# Mutations in an antibody Fv directed at a CsbD-like domain-containing protein

Target sequence: MNWDQVEGKWKEMSGNIKAKWGDLTDQELTELDGNREALEGKIQAKYGKTKEQAKQEVDDFLNGN

Starting Fv: VH: QVQLVQSGAEVKKPGSSVKVSCKASGGSLSNHRISWVRQAPGQGLEWMGWIFPIVEKTNYAQKFQGRVIITADESSNTAYMELNSLKSEDTAVYYCAKNFSPSAGSRSVSTGGILDIWGQGTMVTVSS VL: DIVLTQTPLSLPVSLGDQASISCRSSQSLLDSNGNSNLHWYLQKPGQSPKLLIYKVSNRFSGVPDRFSGSGSGTDFTLKISRVEAEDLGVYFCSQKLRNSPLTFGAGTKLELK

Predicted structure:
Amino acid sequence: MNWDQVEGKWKEMSGNIKAKWGDLTDQELTELDGNREALEGKIQAKYGKTKEQAKQEVDDFLNGN
Amino acid sequence: QVQLVQSGAEVKKPGSSVKVSCKASGGSLSNHRISWVRQAPGQGLEWMGWIFPIVEKTNYAQKFQGRVIITADESSNTAYMELNSLKSEDTAVYYCAKNFSPSAGSRSVSTGGILDIWGQGTMVTVSS
Amino acid sequence: DIVLTQTPLSLPVSLGDQASISCRSSQSLLDSNGNSNLHWYLQKPGQSPKLLIYKVSNRFSGVPDRFSGSGSGTDFTLKISRVEAEDLGVYFCSQKLRNSPLTFGAGTKLELK
Repeated sequence: MNWDQVEGKWKEMSGNIKAKWGDLTDQELTELDGNREALEGKIQAKYGKTKEQAKQEVDDFLNGN
Repeated sequence: QVQLVQSGAEVKKPGSSVKVSCKASGGSLSNHRISWVRQAPGQGLEWMGWIFPIVEKTNYAQKFQGRVIITADESSNTAYMELNSLKSEDTAVYYCAKNFSPSAGSRSVSTGGILDIWGQGTMVTVSS
Repeated sequence: DIVLTQTPLSLPVSLGDQASISCRSSQSLLDSNGNSNLHWYLQKPGQSPKLLIYKVSNRFSGVPDRFSGSGSGTDFTLKISRVEAEDLGVYFCSQKLRNSPLTFGAGTKLELK
């Protein structure tokens, strides 16, 4: 899993993140600052997903699924 | 709007290698998954693999594992596909293509196989 | 790998005809969100493939409404209500499911009688 690379490139990745999860605001993306667990928490809250569903969606994003 | 322009046609001998380039314009390549797909003369389409440059991740079709190397150079906004140990059956047109990313607000996570922008193709002929 | 079987392989038509192309998958293309992950491309003579329809029935930008897609699970259909000359070429279906490679059907050539 290459999350360390996403964390290091967070500002560049924020557009891709917002395209995938459009309910996230620009301010929320800035506050997340590349924290995977925080992103998963926002997905759970904004989209009504379980912890496992949010984790799977982030894995799918990284793996082209 | 992203556009993909590929390097020119190549004629190769069996056992050699080829490296095809795919230069993006109108947008950054690093933000997109770029797939490579080939088409032998008169035949269908065969997916070879993709690269997601910003996370430095690749995925190769099993058939090509060990023979194909897909890379990207962010400074030149160019992706590359290298195919080694060429055989006559590798004669094909090779395409690069960008994965489609739907508009913001989508809840769908399954867009990894939708190819919306294609390069013009690069003919690679392998003959002795 | 998931095999996509297209029928017919060749479809001769006259301009103005309706055309119907079938794609059948060796296994269900439904994902956990209820979407069927079946897509259609047109490759005109001498050109690269172009995306027509994604996820069964969504027309890509600029695709005329005479193109429509339908189906679910394993059986899918692309329809052209009135064939025009610019519609001639080879139609490919494709799929991508989680943890499986992207695969294409063998193609259906739409050609004049």

The site on this CsbD-like protein is largely helical. In the starting complex, heavy-chain Ile54 rests against target Lys9, Glu12 and Met13, CDR-H3 reaches target Lys20, and both antibody chains meet the target's C-terminal stretch, Asp60 to Asn65.

All structures and binding effects are computed estimates, presumably reasonable but never measured. Numbering is sequential along each chain. Each mutant is built on and compared with the template, the best design so far.

## Heavy-chain p.Ala104Ser and p.Gly105Leu

In CDR-H3, Ala104 grazes target Ala19 and Gly22, and Gly105 grazes Gly22. Predicted binding is essentially unchanged, and the template stands. Ser104 makes no lasting contact and Leu105 only brushes the target, suggesting that neither adds useful surface, although heavy-chain Phe52 now meets target Phe61.

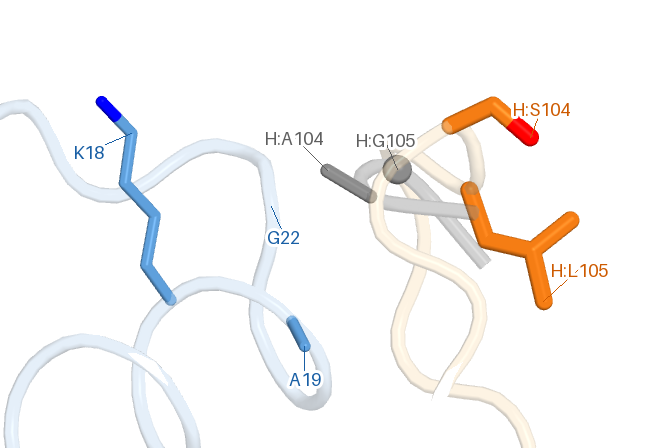
Heavy-chain p.Ala104Ser and p.Gly105Leu, with old side chains gray, new ones orange, and target Lys18, Ala19 and Gly22 blue. Here and below, any dashes link polar atoms that lie close in one sampled model; the text follows the consensus of the predictions, so the two can differ.

## Heavy-chain p.Glu56Asp; light-chain p.Lys96Tyr

Glu56 in CDR-H2 hydrogen-bonds to target Gln5, and Lys96 in CDR-L3 to target Asn65. The mutant is a poorer predicted binder and cannot be placed reliably. The shorter acid may fall short of its partner, or the aromatic ring may fit badly at the terminus.

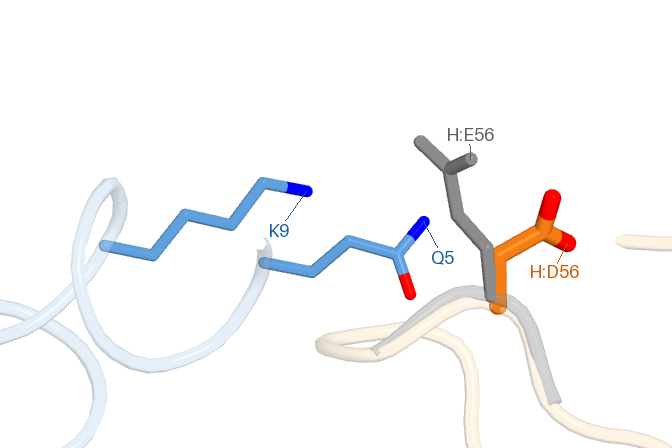
Heavy-chain p.Glu56Asp, overlaid on the template pose, near target Gln5 and Lys9.

## Heavy-chain p.Arg33Thr, p.Lys57Gly and p.Ser110Leu; light-chain p.Arg98Asn

Heavy-chain Arg33 bonds to the target's Phe61 backbone, Lys57 bonds to its Asn63, and Ser110 skims its Asn65. Light-chain Arg98 forms a salt bridge with target Asp60. Replacing all four is expected to reduce affinity. No dependable pose emerges, perhaps because several polar links to the C-terminal stretch go at once.

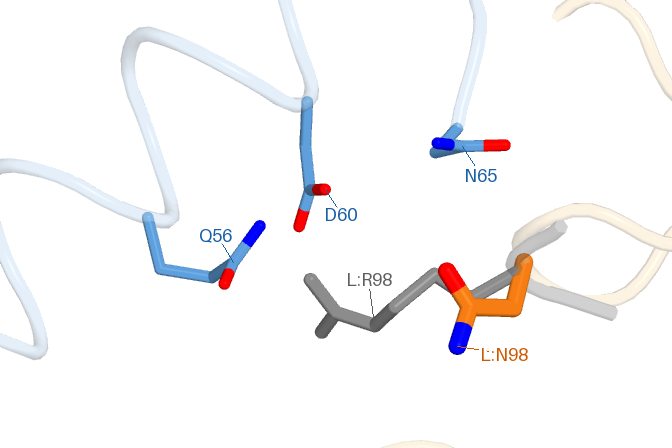
Light-chain p.Arg98Asn, overlaid on the template pose, near target Gln56, Asp60 and Asn65.

## Heavy-chain p.Phe52Leu; light-chain p.Asn33Asp

Phe52 in CDR-H2 lightly touches target Met13, Asn16, Phe61 and Leu62, while Asn33 in CDR-L1 grazes target Lys49. Expected affinity stays level, and neither mutation is kept. Heavy-chain Thr111 and Gly112 gain backbone bonds to target Asn65, possibly offsetting a lost bond to target Gln5 and lost packing on Asn63.

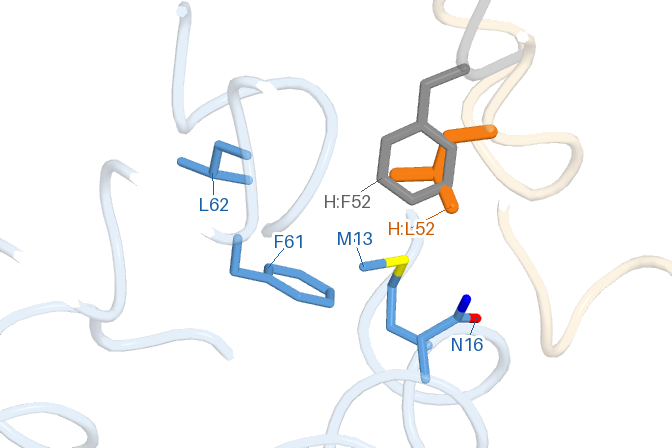
Heavy-chain p.Phe52Leu beside target Met13, Asn16, Phe61 and Leu62.

## Heavy-chain p.Arg107Ile and p.Ser110Asn; light-chain p.Arg98Ile and p.Asn99Gln

Arg107 and Ser110 in CDR-H3 brush target Tyr47 and Asn65, respectively. In CDR-L3, Arg98 pairs with target Asp60, and the Asn99 backbone bonds to target Asn65. The result is a poorer predicted binder of uncertain placement. Isoleucine cannot form the salt bridge, a plausible but unisolated cause.

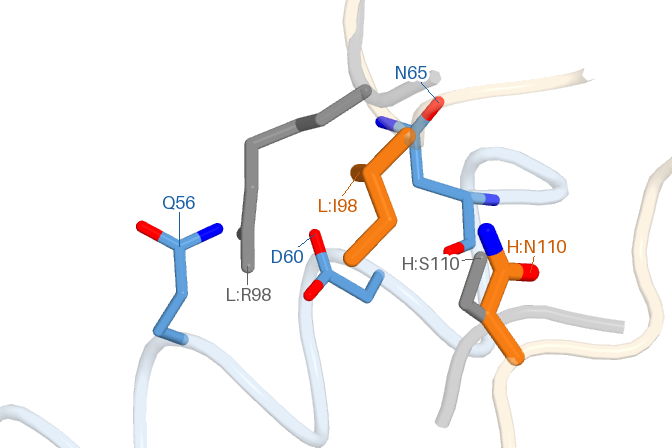
Light-chain p.Arg98Ile and heavy-chain p.Ser110Asn, overlaid on the template pose, near target Asp60 and Asn65.

## Heavy-chain p.Arg33Tyr and p.Lys57His

Arg33 in CDR-H1 bonds to the target's Phe61 backbone and lies against its Gly64, while Lys57 in CDR-H2 bonds to target Asn63. This pair is expected to enhance affinity, and the mutant becomes the template.

Tyr33 covers target Gly64, where the absence of a side chain may suit a flat ring. His57 rests against target Met1 and hydrogen-bonds to its backbone. Heavy-chain Phe52 gains packing against target Met1 and Asn16, and heavy-chain Val55 against Gln5. This broader grip near the N-terminus apparently outweighs losses that include polar links to target Gln5 and Lys9, though neither mutation can be credited alone.

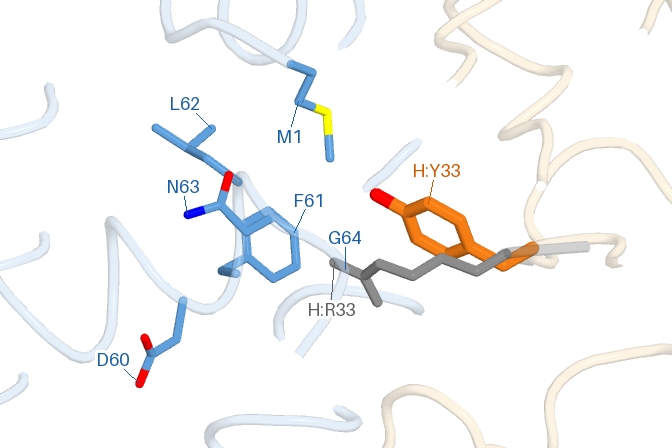
Heavy-chain p.Arg33Tyr beside target Met1 and Asp60 to Gly64.

## Heavy-chain p.Tyr33Asn, p.Ala104Gly and p.Ser110Glu; light-chain p.Lys96Ser

Heavy-chain Tyr33 covers target Gly64. The other contacts are faint: Ala104 with target Lys18 to Gly22, Ser110 with target Lys20 and Asn65, and light-chain Lys96 with target Asn63 and Asn65. Predicted affinity falls sharply, leaving no credible pose. Losing the ring may contribute, as may placing an acid near the target's terminal carboxylate.

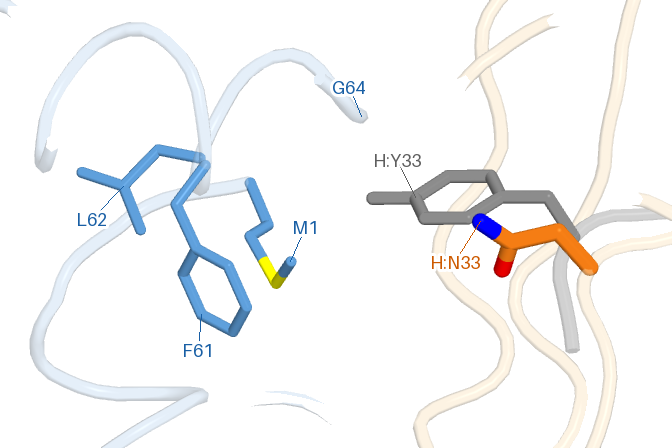
Heavy-chain p.Tyr33Asn, overlaid on the template pose, near target Met1, Phe61 and Gly64.

## Heavy-chain p.Leu29Phe, p.Tyr33Gly, p.Gly105Leu and p.Ser108Arg

Leu29 has no stable contact, Tyr33 covers target Gly64, and Gly105 skims target Gly22, Asp23 and Tyr47. Ser108 nestles against target Trp21 and Tyr47 and bonds to Glu57. This is a far poorer predicted binder, with unresolved contacts. It may suffer both from the missing ring and from crowding along CDR-H3.

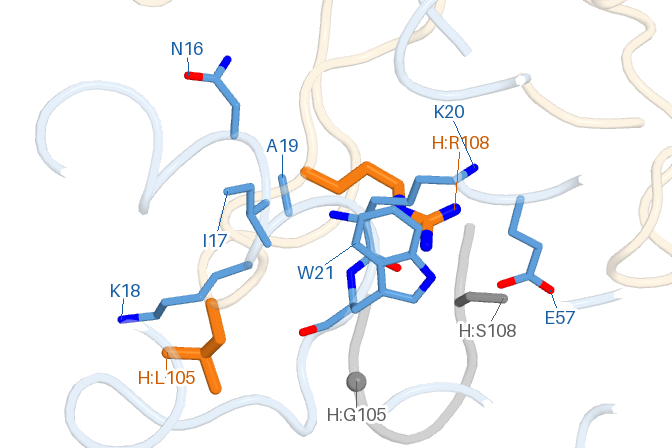
Heavy-chain p.Ser108Arg and p.Gly105Leu, overlaid on the template pose, near target Asn16 to Trp21 and Glu57.

## Heavy-chain p.Ser101Gly and p.Gly112Arg

In CDR-H3, Ser101 just reaches target Ala19, and Gly112 target Gly64 and Asn65. The mutations are expected to reduce affinity greatly. No reliable pose explains why, but arginine may lack room and the new glycine may loosen the loop.

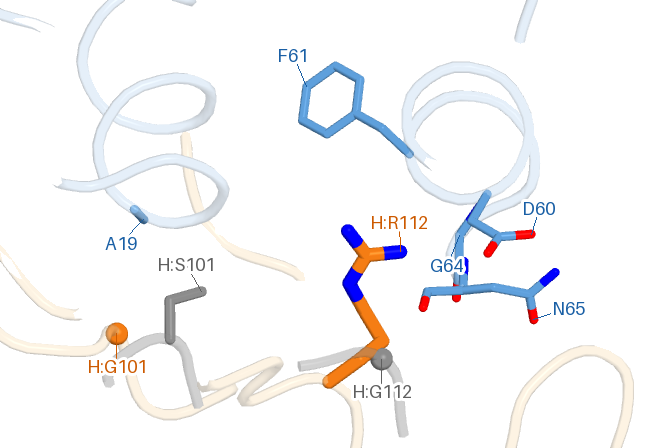
Heavy-chain p.Ser101Gly and p.Gly112Arg near target Ala19, Gly64 and Asn65.

## Heavy-chain p.Tyr33Arg, p.His57Ile and p.Gly112Arg; light-chain p.Leu30Val

Tyr33 and His57 hold target Gly64 and Met1, Gly112 grazes the target's C-terminus, and light-chain Leu30 has no steady partner. A much poorer predicted binder results, without a trustworthy pose. Isoleucine cannot reproduce histidine's hydrogen bond, and Arg112 is again suspect. Arg33 is harder to blame, since the starting design accommodates it.

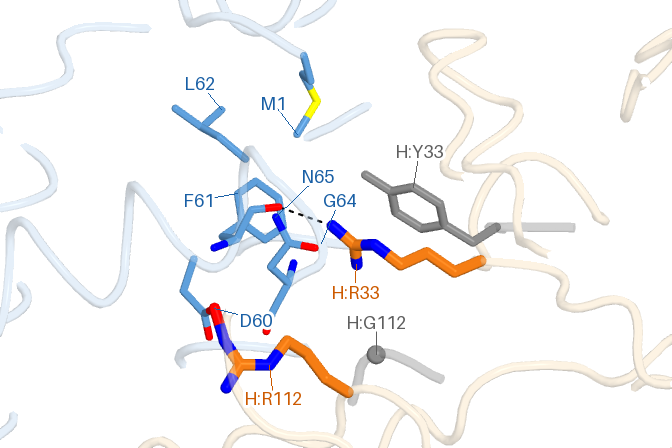
Heavy-chain p.Gly112Arg and p.Tyr33Arg near target Met1, Phe61, Gly64 and Asn65.

## Heavy-chain p.Ser103Ala; light-chain p.Asn99Thr

Ser103 in CDR-H3 brushes target Ala19, and Asn99 in CDR-L3 hydrogen-bonds to target Asn63. The mutant is a better predicted binder and replaces the template.

Ala103 has no lasting contact and Thr99 only grazes Asn63, so direct interactions do not explain the gain. Heavy-chain Ser110 gains a bond to target Lys20 and light-chain Lys96 one to Asn65, while light-chain Ser32 loses its bond to target Glu57. The loops may settle more favorably.

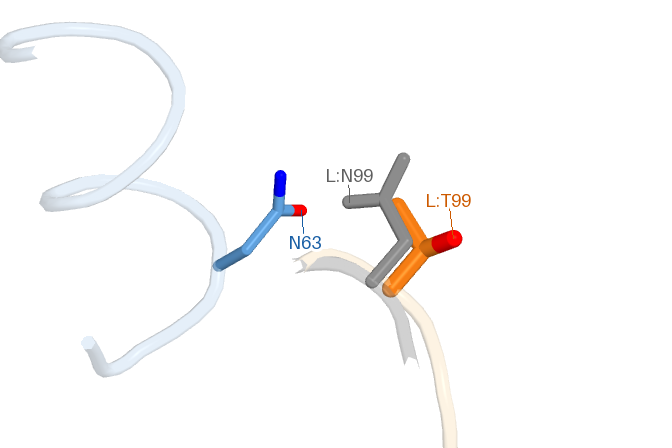
Light-chain p.Asn99Thr beside target Asn63.

## Heavy-chain p.Tyr33His, p.His57Lys, p.Arg107Gly and p.Ser108Arg

Tyr33 and His57 engage target Gly64 and Met1, Arg107 skims target Lys20, Gly22 and Tyr47, and Ser108 bonds to target Glu57. Expected affinity drops steeply, and the placement is uncertain. Arginine at 108 could in principle pair with Glu57, but its bulk, or disturbance at both target termini, may dominate.

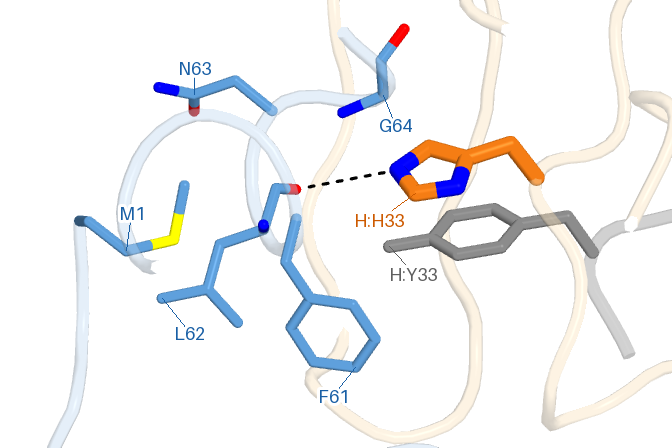
Heavy-chain p.Tyr33His near target Met1 and Phe61 to Gly64.

## Heavy-chain p.Phe52Glu and p.Gly105Tyr; light-chain p.Leu97Phe and p.Arg98Lys

Phe52 presses against target Met1, Met13 and Asn16, and Gly105 shares a backbone bond with target Gly22. Light-chain Leu97 grazes target Asn65, to which the Arg98 backbone bonds. The mutant is a far poorer predicted binder and finds no convincing pose. A charge between two methionines is probably costly, and tyrosine may distort CDR-H3.

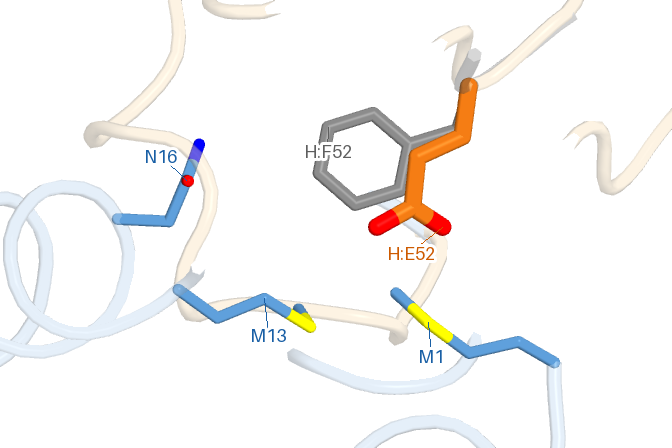
Heavy-chain p.Phe52Glu, overlaid on the template pose, near target Met1, Met13 and Asn16.

## Heavy-chain p.Phe52Ile; light-chain p.Leu97Ile

Phe52 occupies the same methionine patch, and Leu97 lightly meets target Asn65. These mutations are expected to reduce affinity severely. The new contacts are unclear, but both residues stay hydrophobic, so shape probably matters. The earlier tolerance of Leu52 comes from a template in which Phe52 is only loosely engaged.

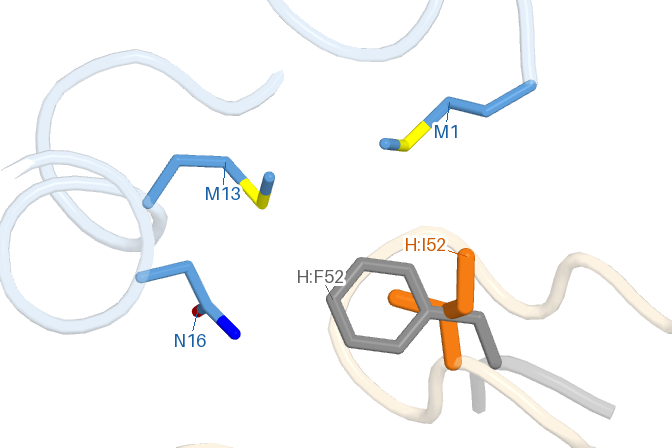
Heavy-chain p.Phe52Ile beside target Met1, Met13 and Asn16.

## Heavy-chain p.Ser30Lys, p.Asn99Leu and p.Ser108Gly; light-chain p.Leu102Gln

Of these four residues, only Ser108 has a steady partner, target Glu57. The combination is expected to enhance affinity and becomes the template.

Lys30 in CDR-H1 forms a salt bridge with target Glu12. Gly108 bonds through its backbone to target Lys20, and heavy-chain Ser106 gains bonds to the backbones of target Ala19 and Lys20. Heavy-chain Val109 and Ser110 lose their bonds to Lys20, as does light-chain Asn33 to target Lys49. Leu99 merely brushes target Gly64, and Gln102 makes no stable contact. The added charge pair and a closer-fitting CDR-H3 are likely contributors, though their shares cannot be separated.

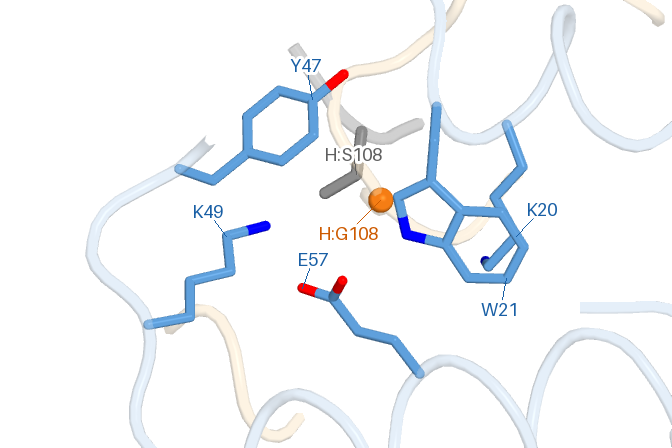
Heavy-chain p.Ser108Gly near target Lys20, Trp21, Tyr47 and Glu57.

## Heavy-chain p.Phe52Trp and p.Val55Ile

In CDR-H2, Phe52 lies against target Met1, Met13 and Asn16, and Val55 against target Met1, Gln5 and Lys9. Enlarging both gives a much poorer predicted binder with no dependable pose, and the template is retained. The extra volume may overfill an already snug patch.

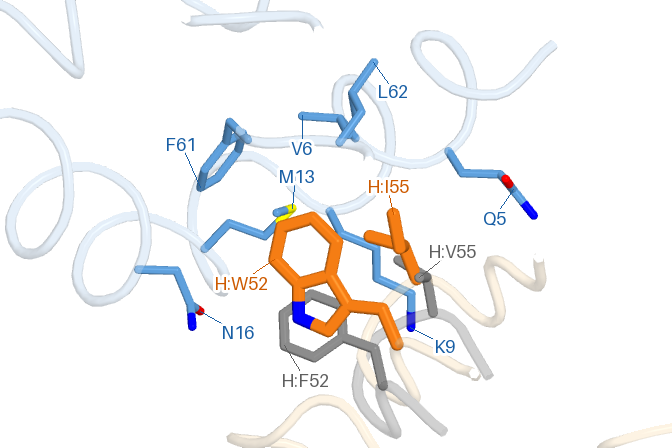
Heavy-chain p.Phe52Trp and p.Val55Ile near target Gln5, Lys9, Met13 and Asn16.

## The resulting design and the target's preferences

Best design: VH: QVQLVQSGAEVKKPGSSVKVSCKASGGSLKNHYISWVRQAPGQGLEWMGWIFPIVEHTNYAQKFQGRVIITADESSNTAYMELNSLKSEDTAVYYCAKLFSPAAGSRGVSTGGILDIWGQGTMVTVSS VL: DIVLTQTPLSLPVSLGDQASISCRSSQSLLDSNGNSNLHWYLQKPGQSPKLLIYKVSNRFSGVPDRFSGSGSGTDFTLKISRVEAEDLGVYFCSQKLRTSPQTFGAGTKLELK

It carries heavy-chain p.Ser30Lys, p.Arg33Tyr, p.Lys57His, p.Asn99Leu, p.Ser103Ala and p.Ser108Gly, with light-chain p.Asn99Thr and p.Leu102Gln. It is a far better predicted binder than the starting Fv, although confidence in its interface is moderate.

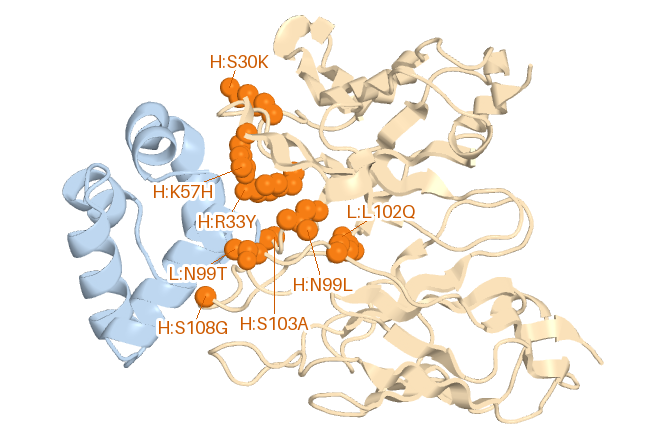
The final complex, with the target pale blue, the Fv pale orange and mutated side chains as orange spheres.

The predictions favor a binder that holds both target termini, with heavy-chain Tyr33 laying a ring over Gly64 and His57 bonding to Met1. Hydrophobic heavy-chain Phe52, Ile54 and Val55 cover the target's N-terminal helix, with a cation at position 30 facing its Glu12. Heavy-chain residues 106 to 108, ending in glycine, bond to the backbone of target Ala19 and Lys20, and Arg107 pairs with target Asp23. Light-chain Lys96 and the Arg98 backbone secure target Asn65.

Because every mutant combines changes, the cautions are inferences. The predictions disfavor replacing heavy-chain Tyr33, altering Phe52 once it is closely packed, and putting bulky arginine at heavy-chain 108 or 112.